# Nanobody variants against a DUF1569 domain-containing protein

The target is a DUF1569 domain-containing protein from Pseudomonadota: MADTPKVQSLDDVLRWLDRLENATQVHSLNAWAISATLAHMAQSVDMSMDGFPQPKSVLFQSTLGSAAFAVFRLRGRMSHGLTEPIPGAPALPQTTNWKPGVAQLRTAVQRFQRHTGTLQPHFAYGALSHADYALAHTLHIANHQDDITVA

The starting nanobody, numbered sequentially along the chain rather than by an antibody scheme: EVQLLESGGGLVQPGGSLRLSCAASGFINIYDLMSWVRQAPGKGPEWVSGIPLVLNKTYYADSVKGRFTISRDNSKNTLYLQMNSLRAEDTAVYYCARIDFNDVAGPESKMYRGQGTLVTVSS

Backbone model:
């Protein structure tokens, strides 16, 4: 099987989700069920508009968080724990059916792309512009792609 | 494997200055954050200052802003901390640290540090 191309934009994410929707099997290679991984990514996108429940301190966001995002932006690749939930987020579903999670993530991404209002600070990175948030979401989703197999 | 070796600590009077050095040997990922962390007696570790190796941007804890300056010498693979206007509350073991950004967004960051160098600020 050819490897799935790494997403480089939110439009790439939507195309990748089409592939998942039409797949025979989608499986997670890490400790989270595929439904949890997809829901986690959808939560991150939605919370950029709705707000994160337990943000890190402003000091953290302006120092370690800001530094991390600047490095990820320059490197073009995000690297963080693939089974690290968003602090204070709702419980993640633990099923093998990926299609509800695909729909959830697609809806979140499309909502974000149409969003023109105020965005909420990222829990770790602090305030981001719409363009920087689009990049953050793309890199976050790309980071999870490595542990998702599609048949 | 990277090894971090701190030096330059000692006894200094309040208002004095010291410059700490950290010699790094072995492989250092250019995407890491190099930092100084200190631990005063009976207290937990406190992040002091950091510099992402791929950027020339420096970051400081509020407690040391304006008094401490982090810098590096890429040709010598060495990190420095210039400490001026030292106060008794700056007394601590100072560690050179590499912070792995893989976990920076999580509840705790993984930090790899040397053996430390003691700074004592006392009359």
């Amino acid at each position: 099987m050819a490897d799935t191309p790494k997403v480089q934009s939110l439009d790439d994410v939507l195309r990748w989700l089409d592939r998942l929707e039409n797949a025979t099997q989608v499986h997670s290679l890490n400790a989270w069920a595929i439904s949890a991984t997809l829901a986690h990514m959808a939560q991150s996108v939605d919370m950029s508009m709705d707000g994160f429940p337990q943000p890190k301190s402003v000091l953290f966001q302006s120092t370690l968080g800001s530094a991390a995002f600047a490095v990820f932006r320059l490197r073009g690749r995000m690297s963080h724990g693939l089974t690290e939930p968003i602090p204070g987020a709702p419980a993640l579903p633990q099923t093998t059916n990926w299609k509800p999670g695909v729909a959830q993530l697609r809806t979140a991404v499309q909502r974000f792309q149409r969003h023109t209002g105020t965005l909420q600070p990222h829990f770790a990175y602090g305030a981001l512009s719409h363009a920087d948030y689009a990049l953050a979401h793309t890199l976050h989703i790309a980071n999870h792609q490595d542990d998702i197999t599609v048949a | 494997e990277v090894q971090l070796l701190e030096s330059g600590g000692g006894l200094v009077q309040p208002g004095g200055s010291l410059r700490l050095s950290c010699a790094a040997s072995g492989f250092i990922n250019i995407y890491d954050l190099m930092s100084w962390v200190r631990q005063a007696p009976g207290k937990g570790p406190e992040w002091v200052s950091g510099i992402p190796l791929v950027l020339n941007k420096t970051y400081y804890a509020d407690s040391v802003k304006g008094r401490f300056t982090i810098s590096r010498d890429n040709s010598k693979n060495t990190l420095y901390l210039q400490m001026n206007s030292l106060r008794a509350e700056d007394t601590a073991v100072y560690y050179c640290a590499r912070i792995d950004f893989n976990d920076v967004a999580g509840p705790e960051s993984k930090m790899y540090r040397g053996q430390g160098t003691l700074v004592t600020v006392s009359s």

All structures and mutational effects described here come from computation, and none has been measured in an experiment.

## The CDR2 loop

Trial 1 changes the binder's Y to F at position 59, and the variant is predicted to bind more weakly than the start. The mutation removes only a hydroxyl, but neither design is placed reliably on the target, so no contact can account for the difference. The start remains the current lead.

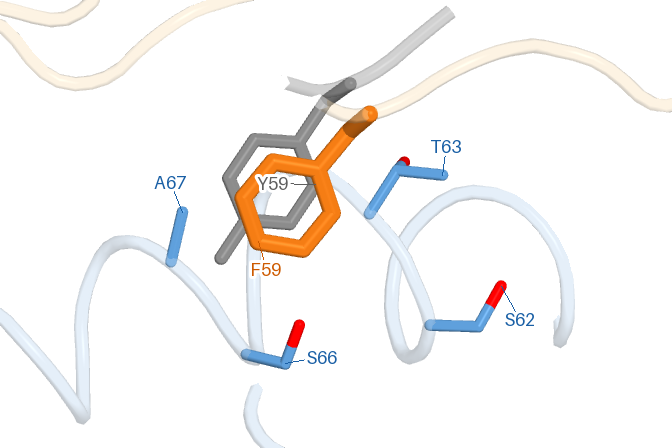
Y to F at binder position 59, with the old side chain in gray, the new one in orange and target residues S62, T63, S66 and A67 in blue. Only one of the repeated predictions is pictured each time, with dashes for its possible hydrogen bonds; the text follows the consensus of the predictions, so the two can differ.

Trial 2, L to Y at position 55, leaves predicted binding about the same. With an aromatic ring in place of the branched side chain, the binding mode is still uncertain, and the mutation is not carried forward.

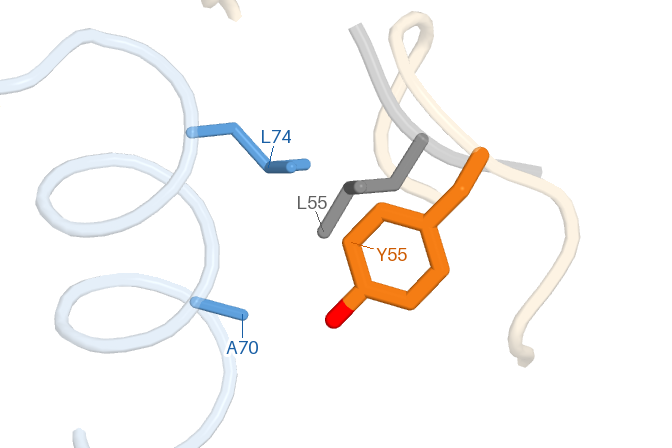
L to Y at binder position 55, with target A70 and L74.

Trial 3 makes V to F at position 54 and underperforms in silico. Phenylalanine needs much more room than valine, but without a trustworthy model of the complex we cannot tell whether size is the trouble. V54 stays.

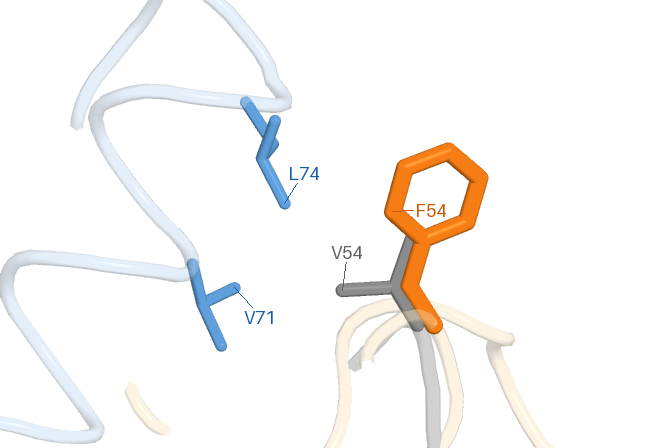
V to F at binder position 54, with target V71 and L74.

## CDR3, CDR1 and their neighbours

Trial 4 changes F to L at position 101 in CDR3, and the result is a large predicted gain. The nanobody now has a well-defined position on the target, with its L101 against the helical target residues A68 and V71. These small nonpolar side chains may accommodate a flexible leucine more easily than a broad, rigid ring, although we have no dependable view of F101 for comparison. This variant becomes the current lead.

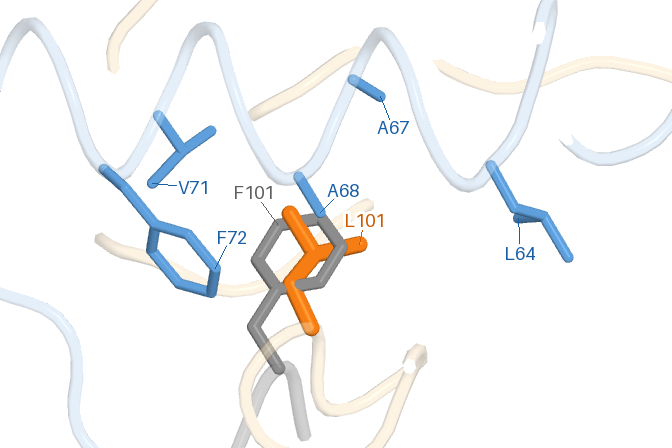
F to L at binder position 101, with target L64, A67, A68, V71 and F72.

Trial 5, Y to L at position 31 in CDR1, is predicted to weaken binding. The tyrosine lies against target V71 and R75, whereas leucine keeps only R75. Over in CDR3, binder A105 also trades target F123 for H80. The ring probably spans the valine and the arginine in a way the shorter leucine cannot, and the current lead keeps Y31.

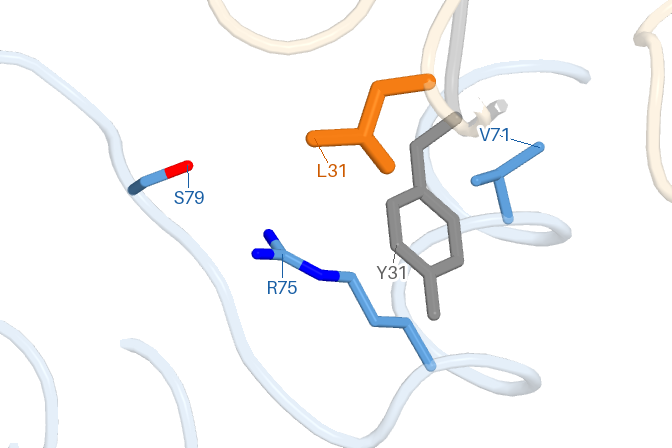
Y to L at binder position 31, with target V71, R75 and S79.

Trial 6 combines Y to Q at position 31 with V to A at position 54, for a predicted loss. Q31 gives up the tyrosine's hold on target V71 and R75, and A54 gives up the valine's on V71 and L74. The nanobody shifts, bringing its L33, V37 and P45 onto target A67, T63 and L59, respectively. Meanwhile binder W47 leaves target L64, and binder L55 leaves A70 and L74. Both mutations remove nonpolar surface around target V71, which plausibly loosens that side of the interface, though their effects cannot be separated. Neither is kept.

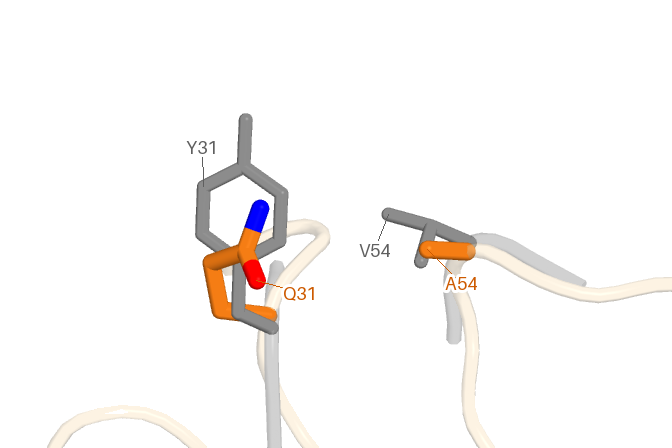
Y to Q at binder position 31 and V to A at position 54, with the old binder laid onto the new pose and no target residue near enough to draw.

Trial 7 pairs Y to Q at position 31 with L to Y at position 55, and this variant is predicted to bind far more weakly. Q31 again finds no lasting partner, and Y55 loses the leucine's contacts with target A70 and L74. In the displaced pose, binder P45 meets target L59, and the backbones of binder P45 and W47 hydrogen-bond to target S62. Binder W47, P52 and V54 come away from target L64, V71 and L74, respectively. New framework contacts seem a poor substitute for loop packing farther along the helix. The pair is dropped, and the neutral result for Y55 in trial 2 hardly clears it, since that background had no defined interface to lose.

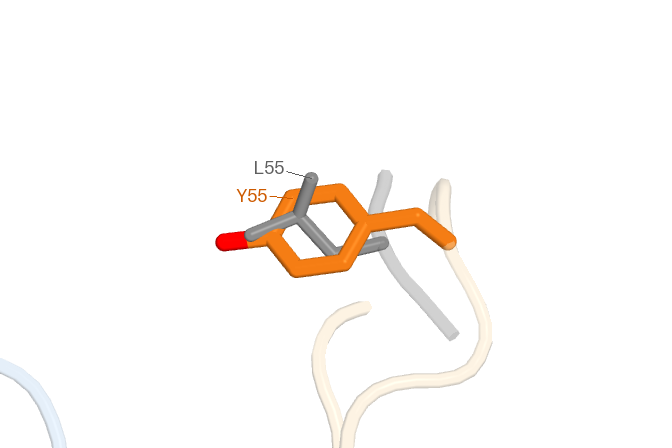
L to Y at binder position 55, with the old binder superposed on the new pose and no target residue close enough to show.

Trial 8 makes L to N at position 33 and A to S at position 105, and it underperforms badly in silico. In the current lead, L33 only grazes target L64 and A67, while A105 rests on target F123. With both mutations, the complex can no longer be modelled with confidence. Each puts a polar group beside nonpolar surface, where it may have to shed water without gaining a hydrogen bond. Either could be responsible, and both are discarded.

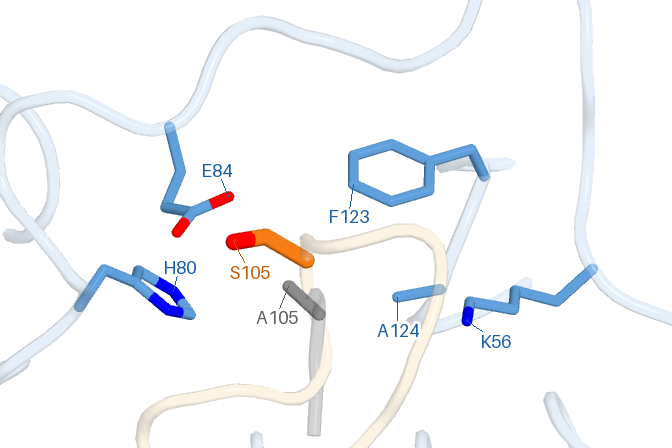
A to S at binder position 105, with target K56, H80, E84, F123 and A124.

Trial 9, V to F at position 104, brings a large predicted loss. The valine nestles among target F60, L64 and A68, while the phenylalanine variant has no reliable binding mode. Both side chains are hydrophobic, so shape is the likely cause: a space that suits valine may be too tight for a ring. The current lead is still the design from trial 4.

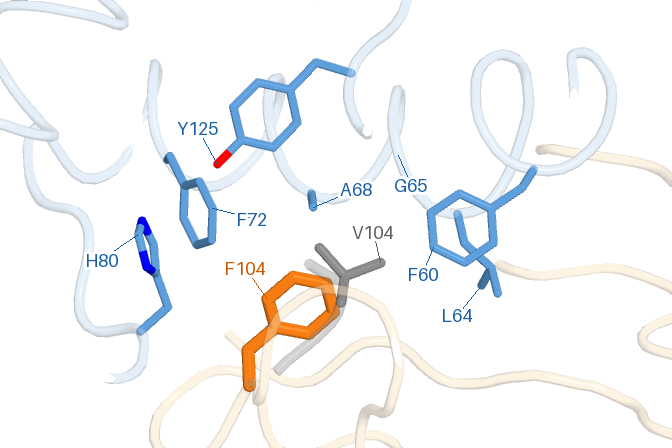
V to F at binder position 104, laid onto the earlier design's pose, with target residues including F60, L64, A68 and F72.

## Along the target helix

Trial 10 introduces I to E at position 30 and P to L at position 52, and the variant is predicted to bind more tightly. Position 30 makes no persistent target contact as either residue. L52 lies against target V71, as the proline did, but the packing around it changes. Binder Y31 gains target L74, binder L33 settles onto L64, and binder L101 exchanges V71 for A67. Binder L55 and Y59 lose target A70 and S66, respectively. Leucine may help by adding nonpolar surface and freeing the CDR2 backbone from the proline ring, but the glutamate's share is unknown. Both mutations enter the current lead.

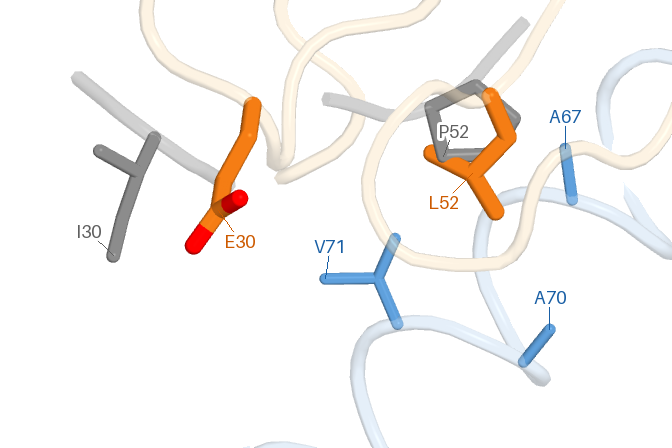
P to L at binder position 52 and I to E at position 30, with target A67, A70 and V71.

Trial 11 changes Y to Q at position 59 and is predicted to weaken binding greatly. The tyrosine covers target T63 and A67, a helical turn apart, and with glutamine the nanobody's placement becomes uncertain. A flat ring presumably shields these small side chains better than a flexible amide. Phenylalanine also fell short in trial 1, though in a poorly defined complex, so the hydroxyl may matter too. Y59 is retained.

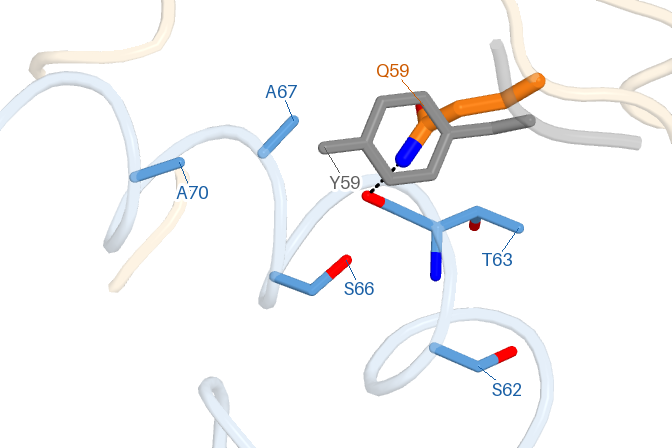
Y to Q at binder position 59, with target S62, T63, S66, A67 and A70.

## The C-terminal side of CDR3

Trial 12, S to V at position 109, outperforms the current lead in silico. The serine has no stable contact with the target, whereas valine reaches F60 and L64, probably extending the hydrophobic cluster around binder V104. Elsewhere, binder L52 adds target A67, and binder N102 forms a hydrogen bond to target R75 as Y31 lets go of that arginine. The variant takes over as the current lead.

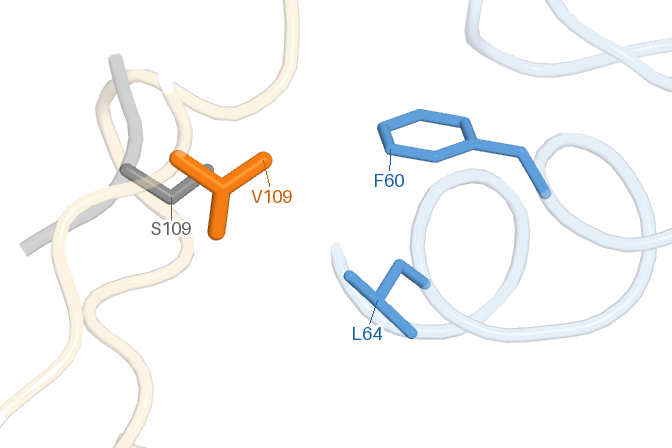
S to V at binder position 109, with target F60 and L64.

Trial 13 combines G to W at position 106 with V to Y at position 109, giving a predicted loss. The glycine merely brushes target K56, while the tryptophan touches F60, A68, H80, F123, A124 and Y125 and hydrogen-bonds to Y125. Y109 keeps target F60 and L64, and binder Y31, L33 and L101 pick up target R75, A67 and V71, respectively. However, binder V104 loses target F60 and A68, and binder A105 loses F123. The added bulk appears to displace packing that was worth more than the new contacts, and losing glycine's flexibility could also strain the loop. Neither mutation is tested alone, and neither is kept.

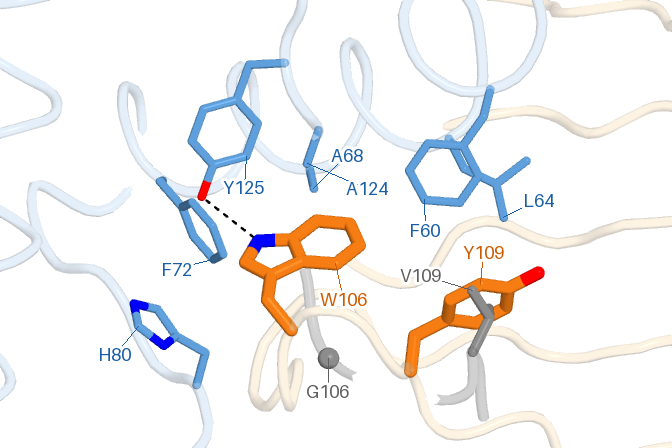
G to W at binder position 106 and V to Y at position 109, with target residues including F60, L64, H80 and Y125.

## The tip of CDR2

With L to W at position 55, the variant in trial 14 is predicted to bind more weakly. Tryptophan preserves the leucine's contact with target L74 and adds A70, while binder Y31 regains target R75. These contacts do not explain the loss. L55 stays.

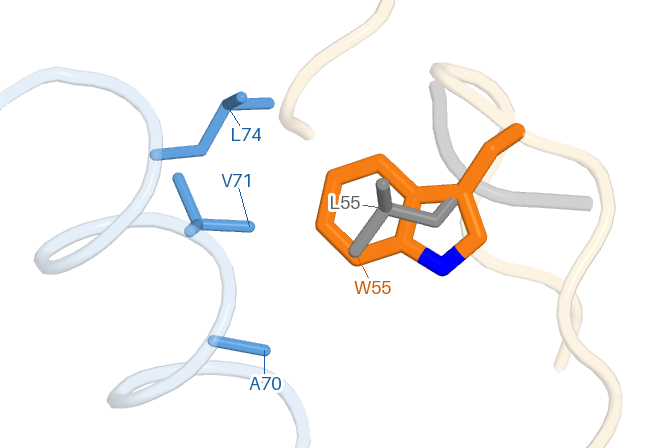
L to W at binder position 55, with target A70, V71 and L74.

Trial 15, N to G at position 56, is essentially neutral in silico. Neither residue engages the target consistently, which fits the lack of effect, and the current lead is unchanged.

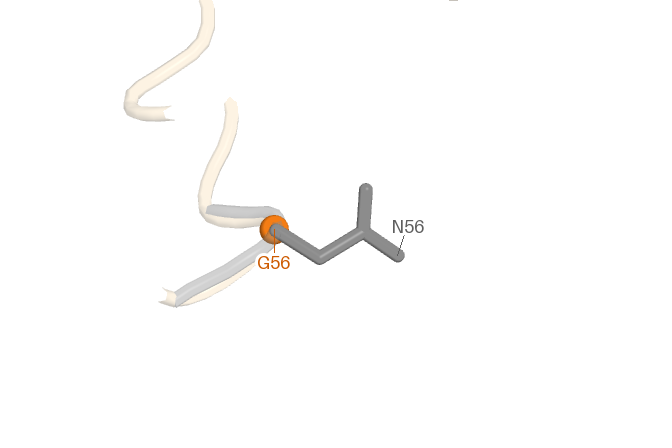
N to G at binder position 56, with no target residue near enough to draw.

## The interface as a whole

The best design is the one from trial 12, which is predicted to bind far more tightly than the start and has a confidently modelled interface. It carries I to E at position 30, P to L at position 52, F to L at position 101 and S to V at position 109.

Its sequence is: EVQLLESGGGLVQPGGSLRLSCAASGFINEYDLMSWVRQAPGKGPEWVSGILLVLNKTYYADSVKGRFTISRDNSKNTLYLQMNSLRAEDTAVYYCARIDLNDVAGPEVKMYRGQGTLVTVSS

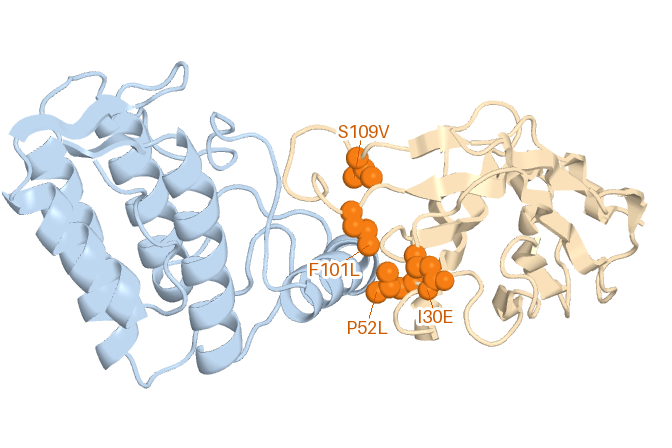
The final complex, with the target in pale blue, the binder in pale orange and the side chains that differ from the start as orange spheres.

The predictions favor a mostly nonpolar binder surface fitted along the target's helical stretch from F60 to R75. In CDR3, that means aliphatic side chains of modest size: leucine at 101 against target A67 and A68, and valines at 104 and 109 against target F60 and L64. Binder A105 and P107 reach the target loop residues F123 and E84, respectively, and binder N102 supplies a hydrogen bond to target R75.

Outside CDR3, the predictions favor tyrosine at 31 over target V71 and tyrosine at 59 over target T63 and A67. Binder L33 and framework W47 help cover target L64. In CDR2, L52, favored together with E30, meets target A67 and V71, while V54 and L55 meet target L74.

The changes to avoid, on these predictions, are polar replacements for the packing residues and large rings at 54, 55, 101 and 104, or at 106 and 109 together. This target appears to reward side chains that fit its nonpolar surface while leaving the rest of the binder well seated, and extra contacts alone do not ensure tighter predicted binding.